# A minibinder for dynein light chain, mutation by mutation

The binder covers a β-sheet surface of dynein light chain, pairing with an edge strand and reaching across neighboring aromatic side chains and a lysine. All structures and binding outcomes here come from prediction; none is measured.

Target: MAEDLKVVIKSVDMGEEMQSEAIEVTTQAVKQSVQEKDMAAHIKREFDKKYQPTWHCIVGKSFGSYVTHETKHFIYFYIGNLAVLLFKSG

Starting binder, 89 residues: PRRRYVVTQTALVDRDSGEIVEYIANIYDAETGNRVASMIVRLGGIDFDNVEVFERREEFEAEDEDELRAAAEAAQRRMRAAVARRFGR

Modelled complex:
């Protein structure tokens, strides 16, 4: 039983290297976590560490959001059936 | 101060029901081109083989964050109306 982790980028304002890091960190977070909130916490902490605070992350299948963000620091993508919203603000 | 903004919108619509299953709006400062805000609504798992994509671009002015949000919400309502017209025929 293996789920295919297909990545689809839906909305991005972020440099290509940082995009690749977001996908890599998220892949690790999904493998290491059971709950979506733990995945989000993992991703946020890694991005705060590597790219300075303050990052925010939402992982889920269904949600609504309205966010403001720093230019060039926003990505929204799917990994499998999960949606991931990651952005820097503040 | 009153500033100009551009909103780009994408809606994924289930072909069978006519429901918007995902809506993404990205808001840019028109003078600088910088993205400043985004609105995302997702209802659940998406069957990418069974969706139609709607895209709209609008420009508006706003004095403050409350007006910006209100204008973005109005743009969303216009997108919903466009989808309804497509599927109400």
């Amino acid at each position: 039983m293996a789920e295919d982790l297909k990545v689809v980028i839906k909305s991005v304002d972020m440099g290509e290297e940082m995009q690749s890091e977001a996908i890599e960190v998220t892949t690790q977070a999904v493998k290491q976590s059971v709950q979506e909130k733990d995945m989000a916490a993992h991703i946020k902490r890694e991005f705060d560490k590597k790219y300075q605070p303050t990052w925010h992350c939402i992982v889920g299948k269904s949600f609504g959001s309205y966010v403001t963000h720093e230019t060039k620091h926003f990505i929204y993508f799917y990994i499998g059936n999960l949606a991931v919203l990651l952005f820097k603000s503040g | 101060p009153r500033r100009r903004y551009v909103v780009t919108q994408t809606a994924l619509v289930d072909r069978d029901s006519g429901e918007i299953v995902e809506y993404i709006a990205n808001i840019y400062d028109a003078e600088t081109g910088n993205r400043v805000a985004s609105m995302i609504v997702r209802l659940g798992g998406i069957d990418f083989d069974n969706v139609e994509v709607f895209e709209r671009r609008e420009e508006f002015e706003a004095e403050d964050e409350d007006e910006l949000r209100a204008a973005a919400e109005a743009a969303q309502r216009r997108m919903r109306a466009a989808v309804a017209r497509r599927f109400g025929r």

Each step mutates the template, the best design so far, and is compared with it. Residues belong to the binder unless marked as the target's.

## Phenylalanine in place of Met39, lysine in place of Arg69

Both original residues pack on target Tyr66. With these mutations, predicted affinity falls. Phe39 keeps the contact while Lys69 nearly loses it, though either could be responsible.

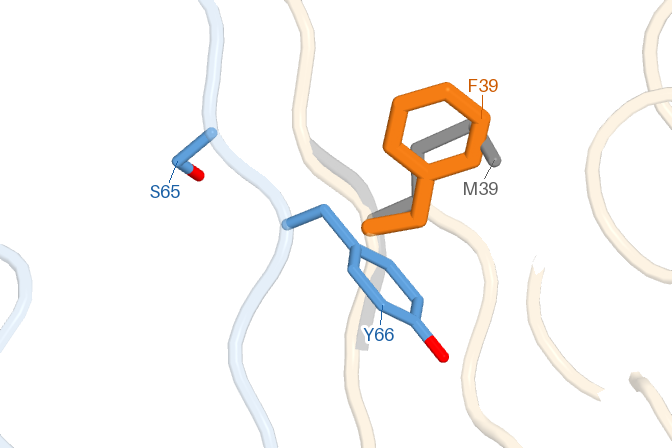
Phenylalanine in place of Met39 near target Ser65 and Tyr66, with the old side chain gray, the new orange and target residues blue. Throughout, dashed lines are the polar contacts of just the one model drawn; the text goes by what most predictions agree on, which may be fewer bonds.

## Leucine in place of Arg35, asparagine in place of Ser38

Arg35 hydrogen-bonds to target Ser11 and Thr71 and lies against Asp13 and His69; Ser38 pairs with target Val67. The changes destabilize the modelled complex. Leu35 loses both hydrogen bonds, and Glu22's salt bridge and Val36's strand pairing also disappear, suggesting a wider disturbance.

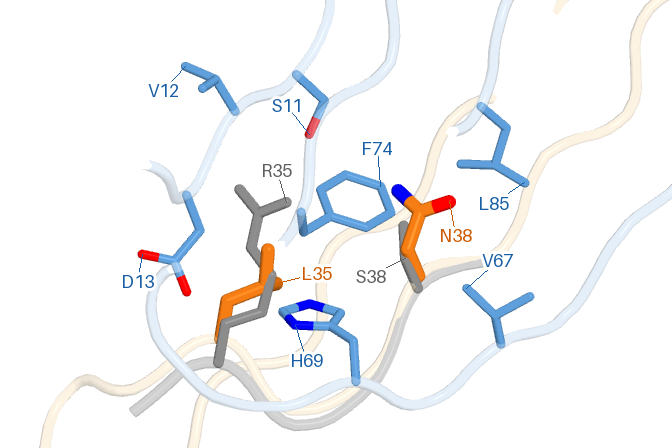
Leucine in place of Arg35 and asparagine in place of Ser38, near target Ser11, Asp13, His69 and Phe74.

## Phenylalanine in place of Glu22

Glu22, on the second strand, forms a salt bridge with target Lys10 and hydrogen-bonds to target Tyr76 and Tyr78. This variant is dropped, with far worse predicted binding. No reliable pose emerges, probably because a phenyl ring cannot replace those polar bonds.

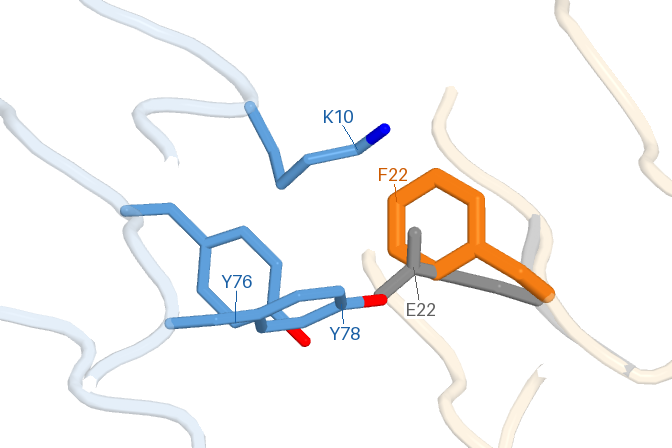
Phenylalanine in place of Glu22, with target Lys10, Tyr76 and Tyr78.

## Tyrosine in place of Glu22, isoleucine in place of Arg69

Glu22 holds that polar cluster, and Arg69 rests on target Tyr66. The pair seems to strongly disfavor the modelled complex, leaving the pose uncertain. Tyrosine's hydroxyl offers no negative charge, a likely liability, although Ile69 may contribute.

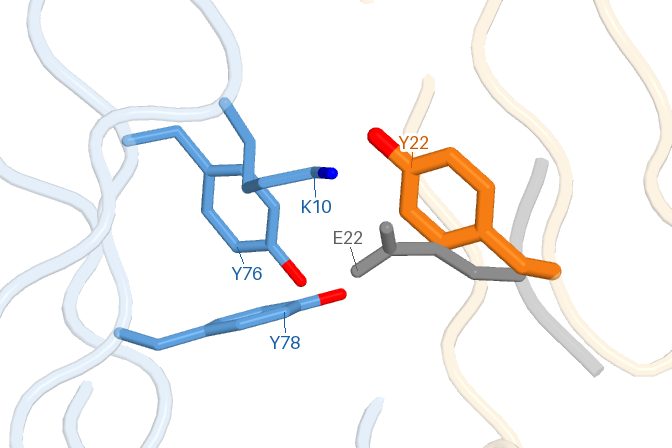
Tyrosine in place of Glu22, with target Lys10, Tyr76 and Tyr78.

## Glutamate in place of Phe48

Phe48 packs on target Tyr78 from a loop. The mutation confers improved predicted binding and enters the template. Glu48 only grazes Tyr78, so contacts do not explain the gain; an acid may suit the vicinity of target Lys10.

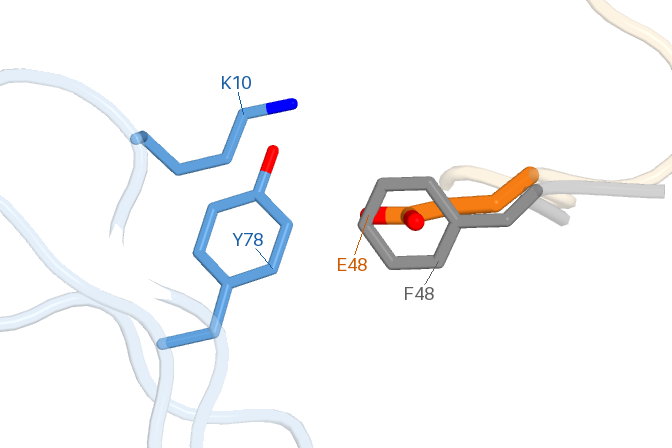
Glutamate in place of Phe48, with target Lys10 and Tyr78.

## Serine in place of Leu43, aspartate in place of Gly45

Leu43 brushes target Lys61 and Ser62, while Gly45 has no lasting contact. Predicted affinity rises, and both mutations are carried forward. Ser43 remains peripheral, Asp45 just reaches target Lys61 and Asn81, and Arg42 loses a hydrogen bond to target Tyr78. A more polar, acidic loop may suit Lys61, but neither mutation is tested alone.

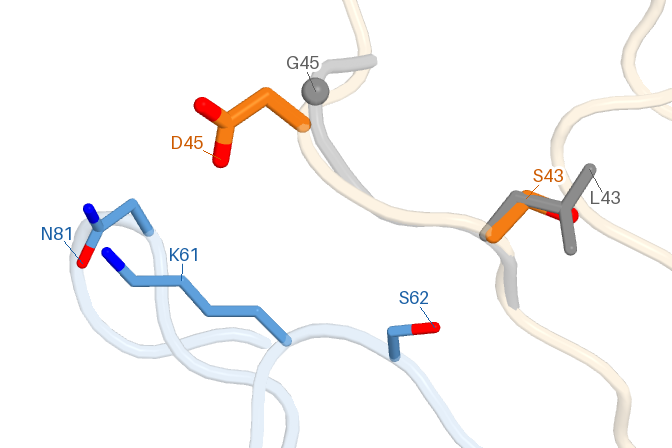
Serine in place of Leu43 and aspartate in place of Gly45, with target Lys61, Ser62 and Asn81.

## Valine in place of Leu12, tyrosine in place of Asn34, tryptophan in place of Arg42

Leu12 skims target Lys10, Asn34 meets target Thr71, and Arg42 packs on target Lys61, Tyr78 and Ala83. The combination greatly destabilizes the predicted complex. Trp42 keeps the backbone bonds but leaves Lys61's side and Ala83, while Glu22 loses its bond to target Tyr76. The bulky ring may be at fault, though it is not isolated.

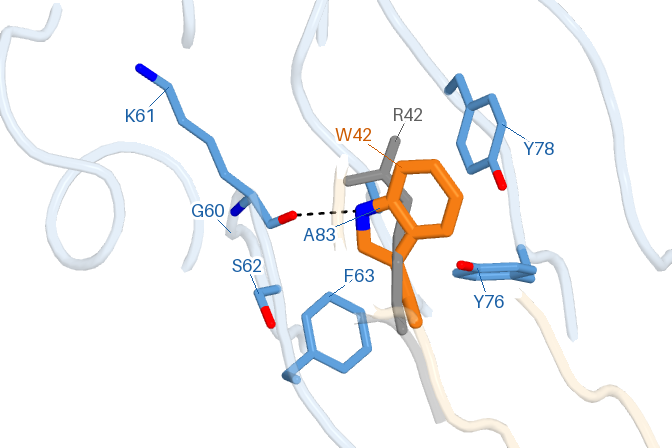
Tryptophan in place of Arg42, with target Lys61, Phe63, Tyr78 and Ala83.

## Tyrosine in place of Glu48, isoleucine in place of Glu65

These glutamates lightly touch target Tyr78 and Thr68, respectively. The variant is expected to bind worse and is dropped. Tyr48 packs on and hydrogen-bonds to Tyr78, yet, as with phenylalanine, a ring here accompanies the poorer design. Ile65 remains marginal.

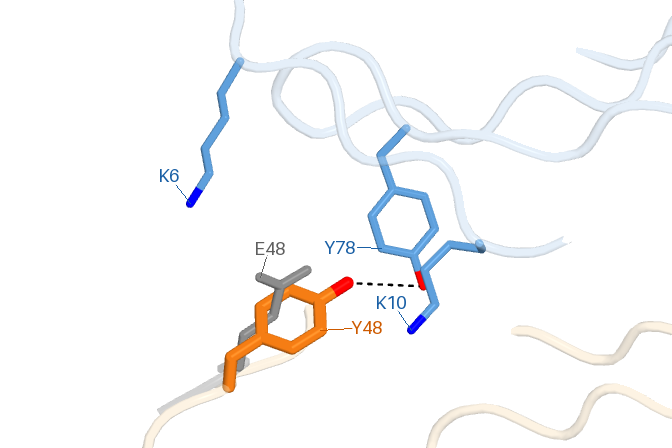
Tyrosine in place of Glu48, with target Lys6, Lys10 and Tyr78.

## Glutamate in place of Ala37, serine in place of Gly44

Ala37 sits against target Thr68, and Gly44 pairs with target Lys61's backbone. Together the mutations seem to strongly disfavor complex formation in the model. Glu37 adds hydrogen bonds to target Tyr66 and Thr68, but Ser44 loses the pairing. The loop may need glycine's flexibility, or position 37 may tolerate charge poorly.

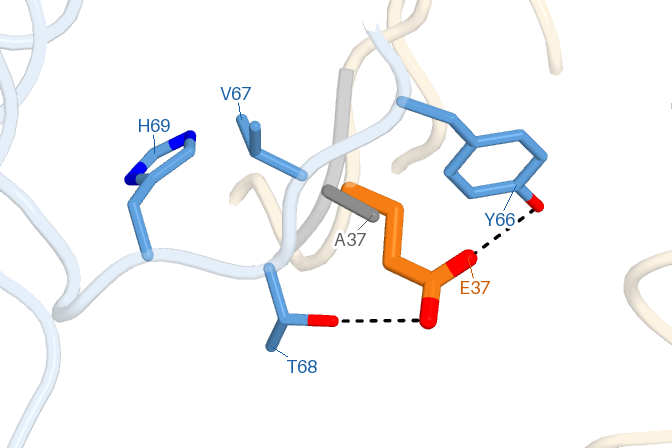
Glutamate in place of Ala37, with target Tyr66 and Thr68.

## Histidine in place of Asn26, tyrosine in place of Val41, leucine in place of Arg69

Asn26 hydrogen-bonds to target Ser11, Val41 grazes target Phe63 and Gly64, and Arg69 meets target Tyr66. The set confers diminished predicted binding. Those contacts survive and His26 adds target Phe74, but Arg35's backbone bond to target Thr71 goes. No single cause stands out.

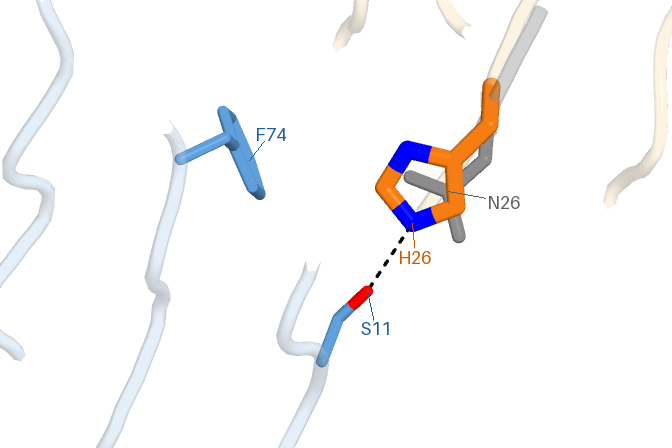
Histidine in place of Asn26, with target Ser11 and Phe74.

## Lysine in place of Glu22, tryptophan in place of Asp45, aspartate in place of Glu65

Glu22 bridges to target Lys10, whereas Asp45 and Glu65 make only glancing contacts. Computed affinity falls sharply, and no dependable pose is found. Repulsion between Lys22 and target Lys10 is plausible, on top of the lost salt bridge.

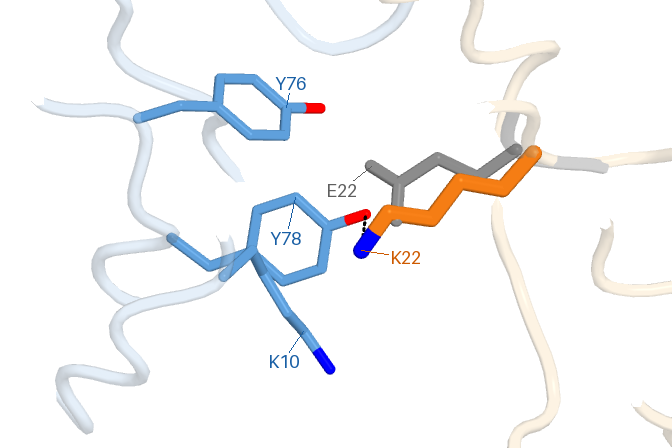
Lysine in place of Glu22, with target Lys10, Tyr76 and Tyr78.

## Isoleucine in place of Arg69

Arg69 reaches target Tyr66 from the helix. This lone mutation destabilizes the modelled complex. Ile69 still packs there, so arginine's long side chain and flat, charged tip may suit the ring better, consistent with the lysine and leucine variants.

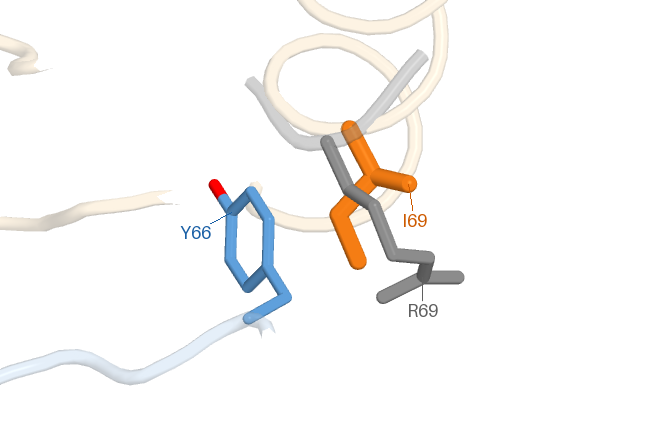
Isoleucine in place of Arg69, with target Tyr66.

## Isoleucine in place of Asp45, methionine in place of Glu65

Asp45 lies at the fringe of target Lys61 and Asn81, and Glu65 at that of target Thr68. Predicted binding is worse, so the variant is dropped. Ile45 packs on Asn81 and Met65 stays marginal; the added packing may not repay removing an acid near Lys61.

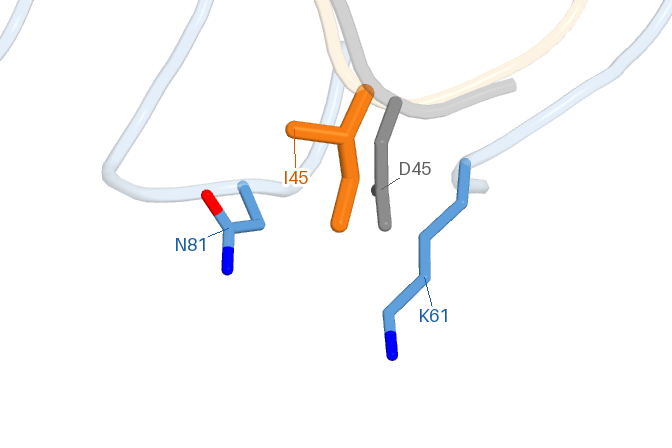
Isoleucine in place of Asp45, with target Lys61 and Asn81.

## Tyrosine in place of Ser43

Ser43 makes slight contact with target Lys61 and Ser62. The mutation seems to leave predicted complex formation about the same, and serine stays. Tyr43 engages no more closely, suggesting a largely exposed position.

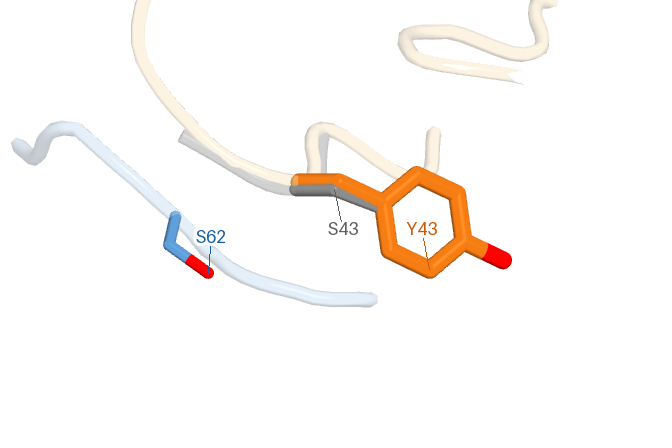
Tyrosine in place of Ser43, with target Ser62.

## Serine in place of Gln9, tyrosine in place of Val41, alanine in place of Glu65

Gln9 has no steady target contact, Val41 skims target Phe63 and Gly64, and Glu65 skims target Thr68. The trio confers improved predicted binding and joins the template. None of the new residues engages closely, but Ala37 and Ala72 now pack on target Tyr66, and Ser43's backbone bonds to target Ser62, while Ile40 loses a bond to target Ser65. The benefit may be indirect and cannot be assigned to one mutation.

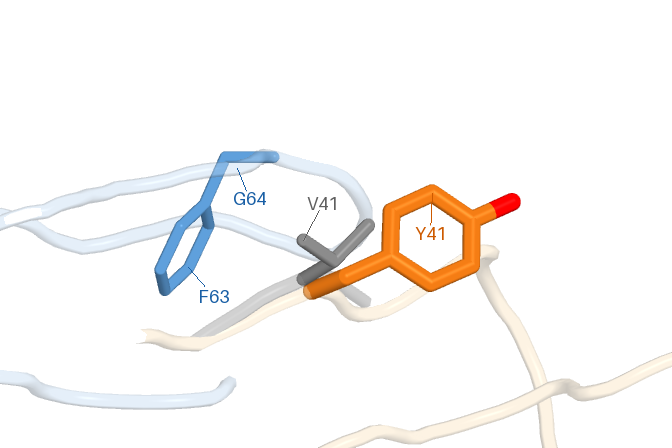
Tyrosine in place of Val41, with target Phe63 and Gly64.

## Tyrosine in place of Ile40

Ile40 pairs with target Ser65 and packs on target Tyr76 and Leu85. Predicted affinity falls steeply, with no trustworthy pose. Tyrosine is probably too large for this hydrophobic site.

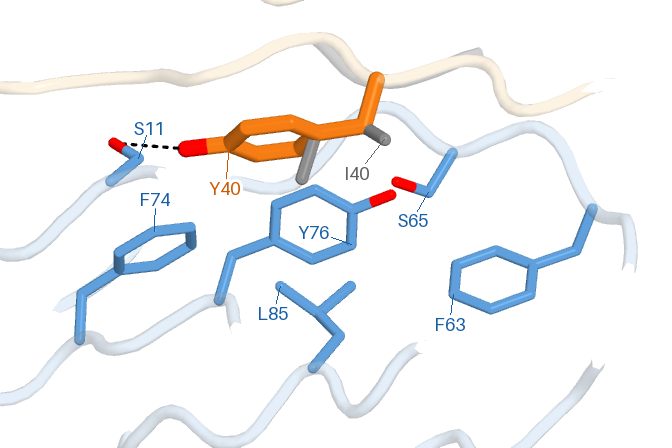
Tyrosine in place of Ile40, with target Ser65, Tyr76 and Leu85.

## Isoleucine in place of Leu12, isoleucine in place of Glu22, glutamate in place of Arg35

Leu12 grazes target Lys10, Glu22 holds its polar cluster, and Arg35 bonds to target Ser11 beside Asp13. The changes severely destabilize the computed complex. Ile22 only packs on target Tyr78, and Glu35, despite bonding to target His69, puts negative charge beside Asp13. Both probably hurt.

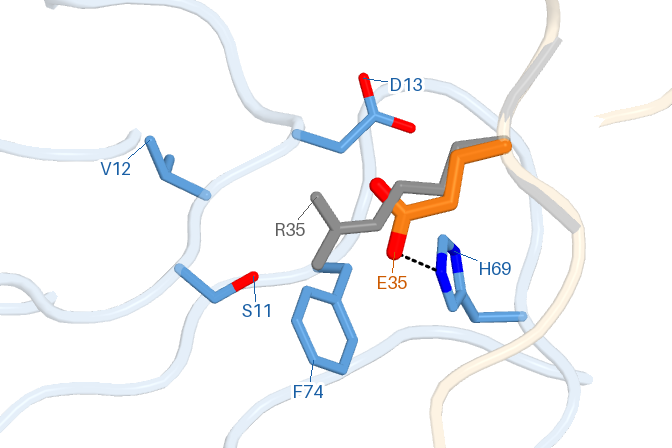
Glutamate in place of Arg35, with target Ser11, Asp13 and His69.

## Arginine in place of Asn26, alanine in place of Val36

Asn26 hydrogen-bonds to target Ser11, and Val36 pairs with target His69. The variant is dropped for weaker predicted binding. Ala36 preserves the pairing, but Arg26 loses the Ser11 bond. That loss, or alanine's lower strand preference, could explain it.

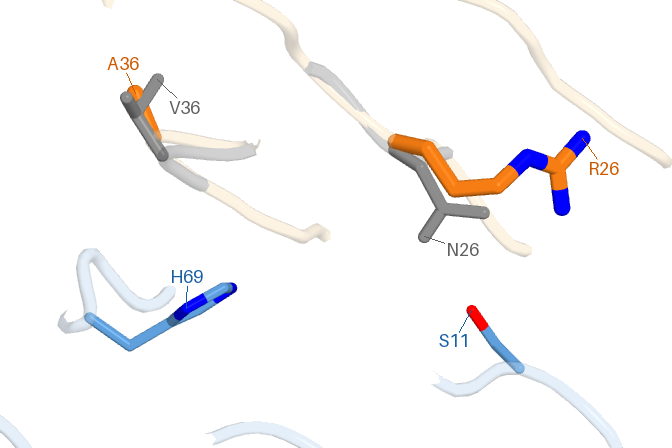
Arginine in place of Asn26 and alanine in place of Val36, with target Ser11 and His69.

## The resulting design

The best design carries Ser9, Tyr41, Ser43, Asp45, Glu48 and Ala65. It is predicted to bind far better than the start, with a confidently modelled interface.

Final binder: PRRRYVVTSTALVDRDSGEIVEYIANIYDAETGNRVASMIYRSGDIDEDNVEVFERREEFEAEDADELRAAAEAAQRRMRAAVARRFGR

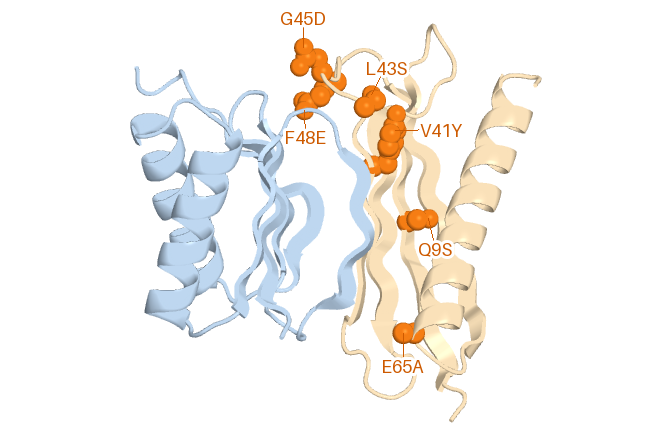
The final complex, with the target pale blue, the binder pale orange and side chains that differ from the start as orange spheres.

## What this target wants

The predictions favor a strand whose residues 36, 38, 40 and 42 pair with target His69, Val67, Ser65 and Phe63, followed by Gly44 against target Lys61. They favor glutamate at 22 for target Lys10, Tyr76 and Tyr78, a compact hydrophobe at 40 for target Tyr76 and Leu85, and arginine at 69 on target Tyr66. Combined mutations more tentatively support Arg35 near target Asp13, Arg42 over target Tyr78 and Ala83, Asn26 at target Ser11, and a small residue at 37.

At the rim, the predictions favor glutamate at 48 and probably aspartate at 45, while 43 accepts serine or tyrosine. They argue against replacing Glu22, enlarging Ile40, placing an acid beside target Asp13, or trading the loop's acids for bulky side chains merely to add contact.